# Substitutions in a minibinder against a glutamine amidotransferase domain

The target was a glutamine amidotransferase domain-containing protein from Bacteroidota, possibly represented by a single domain. Its binding site was formed mainly by helices and loops.

Target sequence: MRILLLDNIDSFTYNIFHYLEALGADVLVVDNQAIEPESLKAFDALVISPGPGLPQEAGKLMEVLAIAVSEKIPTLGVCLGMQAIAEYFGGRIFNQPEVKHGQQTTITHTNESILFKGIPAQFQVGLYHSWAVDENLPSELIATAFSEDDIMMALEHNSLPVYGVQFHPESILSEYGKELFGNFLRQIRV

Starting minibinder, 63 residues: MDELEQLIEDLMEYLEEKGNEEKFGEALYIYDAVMVFIVPGIPQPEAFVKRIRSHIQKIIDEL

Predicted structure:
Amino acid sequence: MRILLLDNIDSFTYNIFHYLEALGADVLVVDNQAIEPESLKAFDALVISPGPGLPQEAGKLMEVLAIAVSEKIPTLGVCLGMQAIAEYFGGRIFNQPEVKHGQQTTITHTNESILFKGIPAQFQVGLYHSWAVDENLPSELIATAFSEDDIMMALEHNSLPVYGVQFHPESILSEYGKELFGNFLRQIRV
Amino acid sequence: MDELEQLIEDLMEYLEEKGNEEKFGEALYIYDAVMVFIVPGIPQPEAFVKRIRSHIQKIIDEL
């Protein structure tokens, strides 16, 4: 299966690449300014890396996401990528009053998301974000995990194979990262 | 890659000593990426190494 990894110029981009390749995916890394958005149509899935700033400022990220949605291409957004998915569908993001950098937190997953299949209901993940997705989601999106502080940690589309996580499954601080990526890859038609 | 690991560790120690919590958090993010990815005796991809050097330098430049 061929994966487009949209690179938002992040330190973790190649860690995500490594996990996806270790799971047997054929991955092409393209930065968010060099990408030809229509080229996504030649791929089986989109993975969106973390990155600095806001989704609207991340090169062609929102254009690529629009094509993924219109073509119903399986999509996983990590950190910035989750925020982009939320904003695309009309959700909002906010700056957290207190930010914890490089700390583990326990998350609880809900709504029986396929992304968390075979993963315990509660597990620890690494957090590095200052922005979070507002709890008032558009009707197309379903929250699928929360932190102990009630911050949304995952969401998915109610009918399209589009998933977002706020935490970093690729981080040394996160449990079950390989399993989570594996669950996403199993959604992709070969 | 041992050079990058040592560099980021030294930077984190310096930032912690100075109490620069914001830059320490930025450096810790880079440290996480380096530690998960390093497998002793296996060369790292050039693109990864270049990316990490650039991000470390950005922290240093902003001090």

Binder helix 2 lay across target F12, N15, Y128, S171 and I172, while helix 3 faced the target stretch from D7 to Y14. All structures and binding effects described here came from computation, not measurement. Each variant was built on the best design so far, called the parent sequence, and compared with it.

## 1. I52Y

Binder I52, on helix 3, rested against target S11. Replacing it with tyrosine ranked far worse. No reliable binding pose emerged, perhaps because the ring was too bulky for this spot.

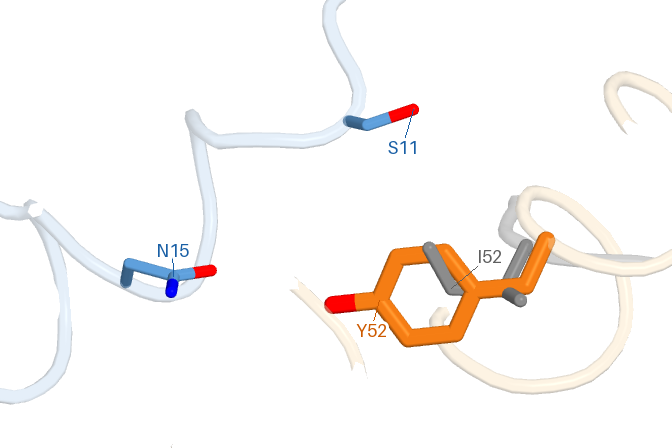
I52Y near target S11 and N15, with the old side chain gray, the new one orange and target residues blue. Dashes in these pictures mark polar contacts in a single prediction; the text counts only contacts that most of the models share.

## 2. I30K and V36A

On helix 2, binder I30 grazed target S11, and V36 packed against target S171 and I172. Substituting lysine and alanine was predicted to weaken binding greatly. The binder could not be placed with confidence. Lost hydrophobic packing or the added charge could have been responsible.

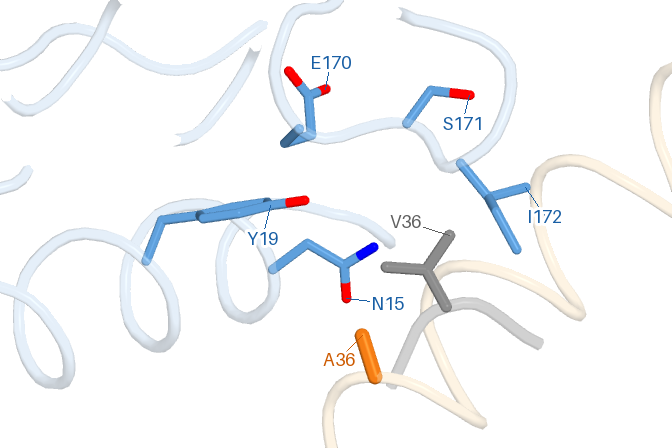
V36A beside target Y19, S171 and I172.

## 3. Y29H

Binder Y29, on helix 2, hydrogen-bonded to target D10 and packed against target D10, S11, F12, Y128 and H168. With histidine there, predicted affinity was about unchanged, and the parent sequence stayed. H29 kept only the contacts with target S11, F12 and Y128, suggesting that a smaller polar ring was sufficient.

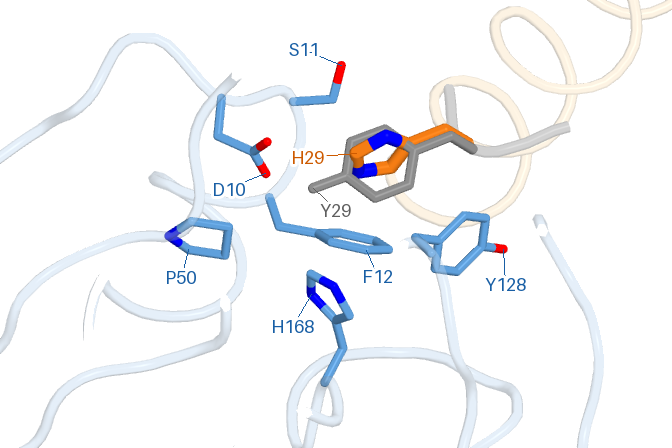
Y29H among target D10, S11, F12, Y128 and H168.

## 4. D32E and A33I

On helix 2, binder D32 touched target F12 and hydrogen-bonded to target Y128, S171 and the I172 backbone. Binder A33 sat against target S11 and F12, its backbone bonding to target N15. The glutamate and isoleucine variant underperformed badly in silico. Its pose was uncertain. Both side chains had grown, so either may have crowded a close fit.

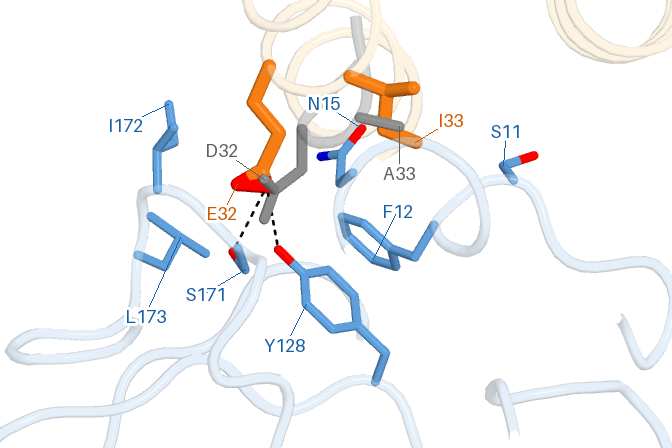
D32E and A33I with target F12, N15, Y128, S171 and I172.

## 5. Y29F

This substitution removed the hydroxyl from binder Y29, the hydrogen-bond partner of target D10. The variant ranked worse. F29 preserved the packing but lost the bond. Since histidine had lost that bond without penalty, the likelier explanation was a general preference for a polar group here.

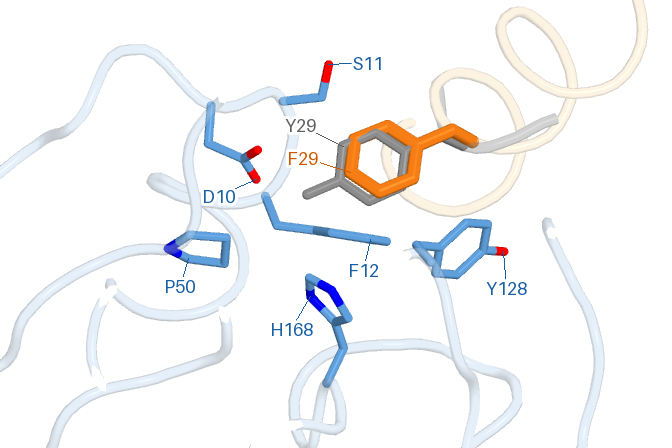
Y29F among target D10, F12, Y128 and H168.

## 6. G25Y

Binder G25, on helix 2, scarcely reached target H101. Tyrosine at this position was predicted to strengthen binding, and the variant became the parent sequence. Y25 packed against target H101, probably supplying contact surface that glycine lacked. Replacing flexible glycine may also have steadied the helix.

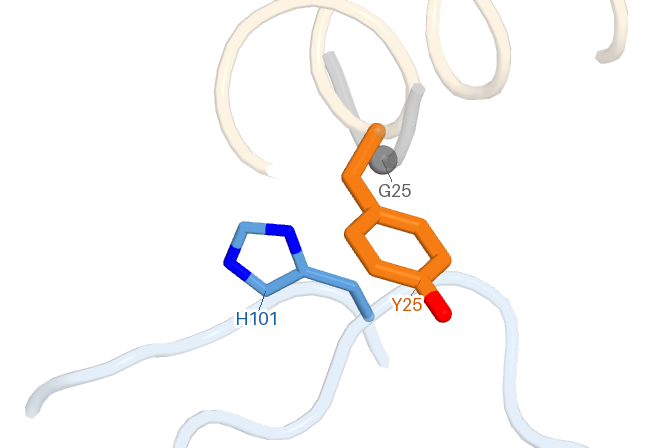
G25Y next to target H101.

## 7. F37H and P40Q

Late in helix 2, binder F37 contacted target Y14, N15 and H18, whereas P40 had no persistent partner. The histidine and glutamine variant ranked far better, and both substitutions were carried forward.

H37 touched only target N15, but Q40 hydrogen-bonded to target Y19. Binder V39 also gained contact with target I172, and binder I42 with target H18. Removing proline may have let the helix end settle against the target, although neither substitution was tested alone.

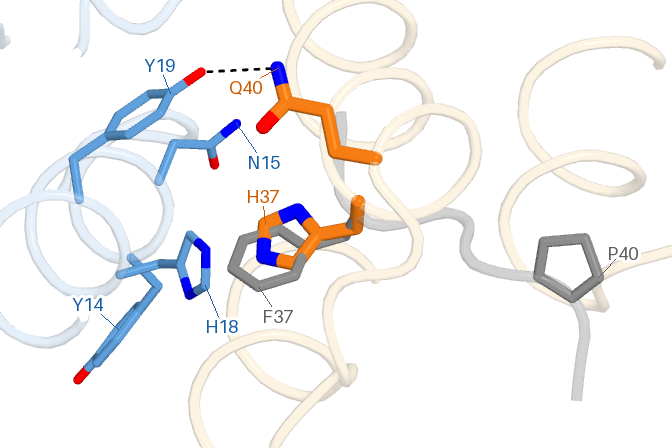
F37H and P40Q with target Y14, N15, H18 and Y19.

## 8. V39T

Binder V39, on helix 2, leaned on target I172. Changing it to threonine made little difference in silico, so valine stayed. T39 kept the contact, probably because the two side chains share a branched shape.

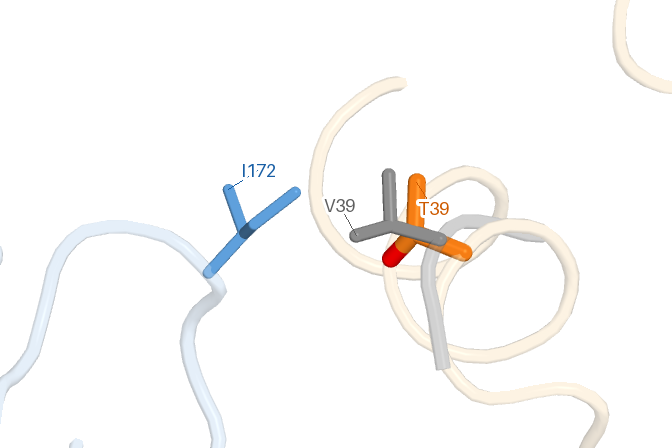
V39T beside target I172.

## 9. D32S and A33L

Serine replaced binder D32, which bonded to target Y128, S171 and I172, and leucine replaced binder A33, which adjoined target S11 and F12. Predicted affinity was much lower. No dependable complex was obtained. Serine may have been too short to maintain the hydrogen bonds, or leucine too large to fit.

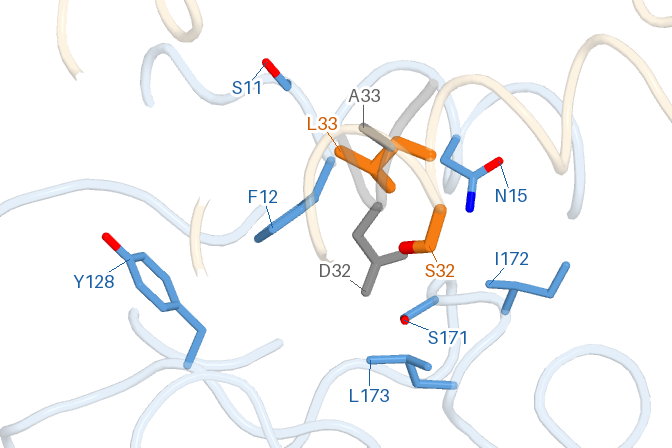
D32S and A33L with target S11, F12, Y128, S171 and I172.

## 10. R51Y

Binder R51, on helix 3, formed a salt bridge with target D7, touched target I9 and D10, and bonded to the latter's backbone. A tyrosine here was expected to hurt binding severely.

Y51 kept the backbone bond, hydrogen-bonded to target D7 and reached target Y14, but the salt bridge was gone. Binder D32 also lost its contacts with target F12 and S171. A neutral ring apparently could not replace the charge pair, and may have shifted the binder.

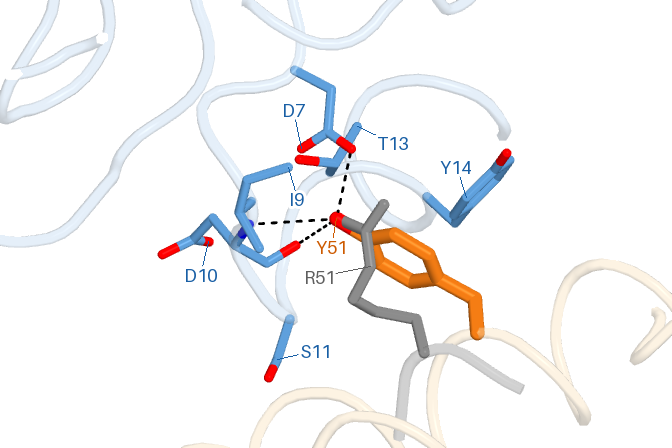
R51Y near target D7, I9, D10 and Y14.

## 11. I30S and H37S

Binder I30 lightly brushed target S11, and H37 lay against target N15. Changing both to serine ranked far worse. S30 gained a hydrogen bond to target S11, while S37 nearly lost touch with target N15. Reduced packing, or serine's weak helix preference at either position, may have outweighed the new bond.

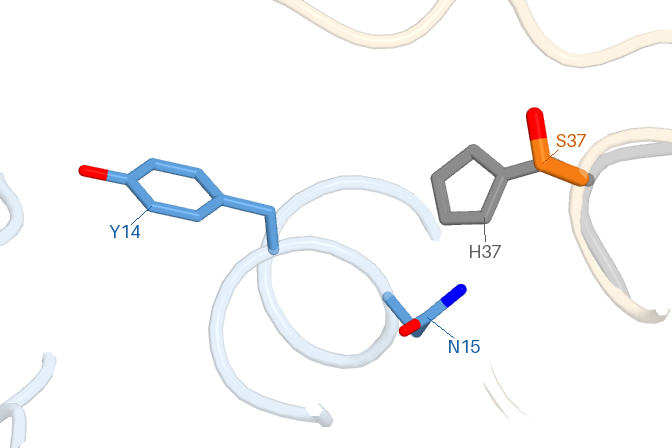
H37S near target Y14 and N15.

## 12. Y25L and V36R

Leucine replaced binder Y25, beside target H101, and arginine replaced binder V36, beside target S171 and I172. The variant underperformed the parent sequence by a wide margin in silico.

L25 still contacted target H101. R36 touched target I172 and bonded to target Y19 and the E170 and S171 backbones, but binder Q40 lost its bond to target Y19. Arginine may have displaced glutamine, though its effect was not separated from leucine's.

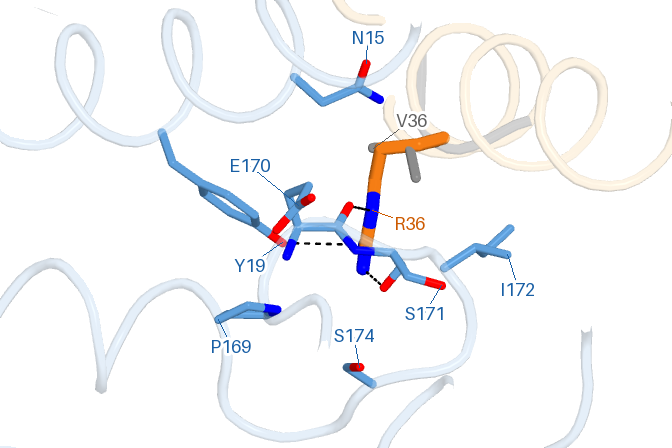
V36R among target Y19, E170, S171 and I172.

## 13. Y25T

Binder Y25, which rested on target H101, became threonine. The ranking was essentially level, and the parent sequence kept tyrosine. T25 also reached target H101, and binder L28 picked up contact with target G102. An aromatic ring therefore seemed unnecessary here.

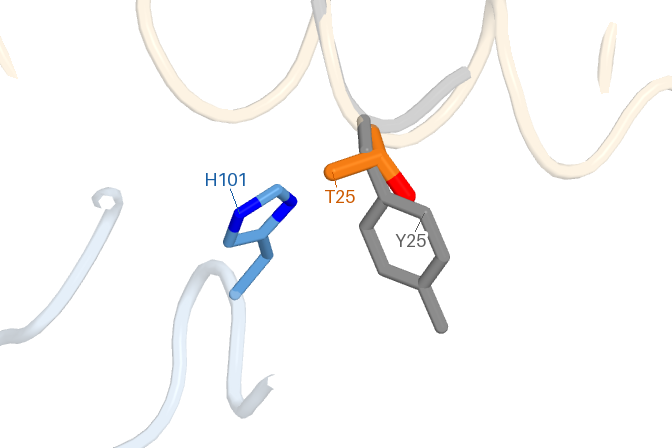
Y25T next to target H101.

## 14. H37F and P45S

Binder H37, touching target N15, reverted to phenylalanine, while binder P45, a loop residue without lasting target contact, became serine. Predicted affinity was higher, and this variant became the parent sequence.

F37 packed against target N15 and H18. Binder R51 gained contact with target Y14, and binder V36 lost contact with target S171. The larger ring may have covered the target helix better. S45 had no steady partner, but could have contributed by altering the loop.

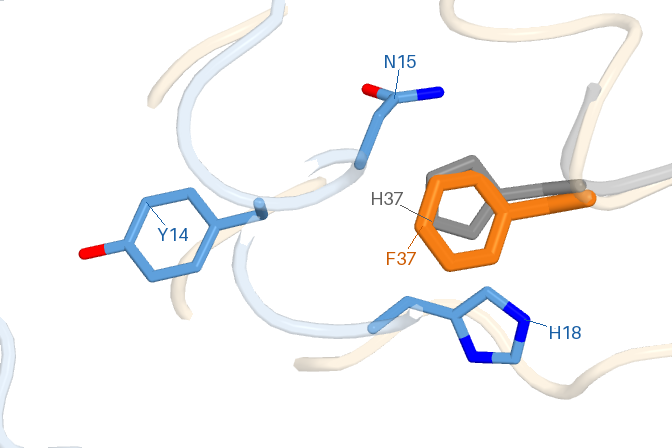
H37F beside target Y14, N15 and H18.

## 15. Y29W and R51M

Tryptophan replaced binder Y29, nestled among target D10, F12, Y128 and H168, and methionine replaced binder R51, paired with target D7. Together they were predicted to weaken binding sharply. The model gave no trustworthy pose. An oversized ring and the loss of positive charge were both plausible causes.

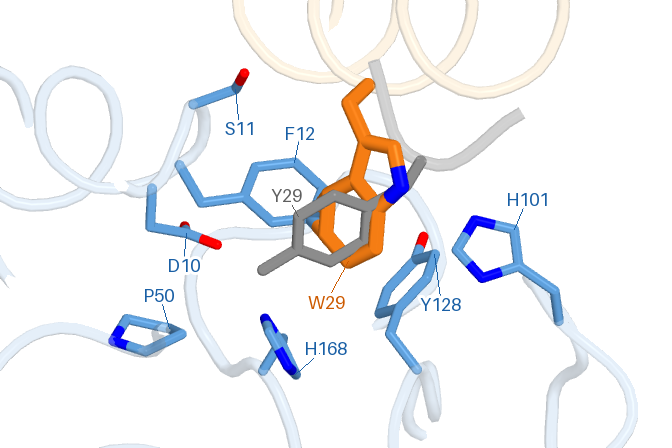
Y29W among target D10, F12, Y128 and H168.

## Final design

Variant 14 was best overall, ranking far better than the start, with a confidently predicted interface. It carried G25Y, P40Q and P45S, with phenylalanine restored at binder position 37.

Final sequence: MDELEQLIEDLMEYLEEKGNEEKFYEALYIYDAVMVFIVQGIPQSEAFVKRIRSHIQKIIDEL

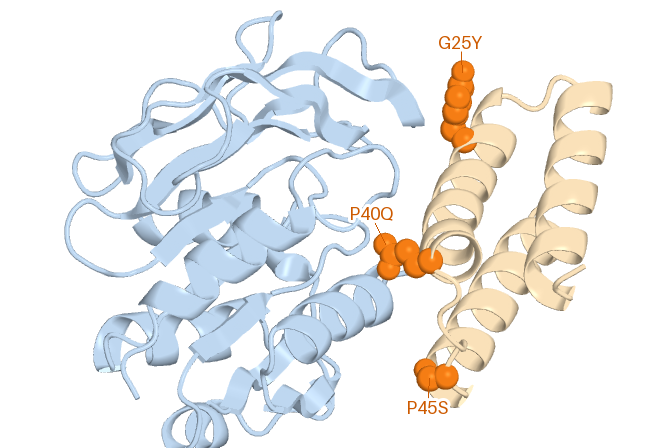
The final complex, with the target pale blue, the binder pale orange and side chains that differ from the start as orange spheres.

## What this target wants from a binder

The predictions favored a close-fitting center on binder helix 2: a polar ring at 29, aspartate at 32 bonding to target Y128, S171 and I172, a small residue at 33 and valine at 36. Evidence for the last three came only from paired substitutions. On helix 3, they favored positively charged R51 opposite target D7, and isoleucine over tyrosine at 52.

Around this center, the preferred binder had tyrosine or threonine at 25 against target H101, phenylalanine at 37 against target N15 and H18, and glutamine at 40 bonding to target H18 and Y19. The gains involving 37 and 40 also came in pairs.

The predictions disfavored variants that enlarged the central side chains or removed the charge at binder position 32 or 51. New hydrogen bonds did not rescue variants that gave up established contacts.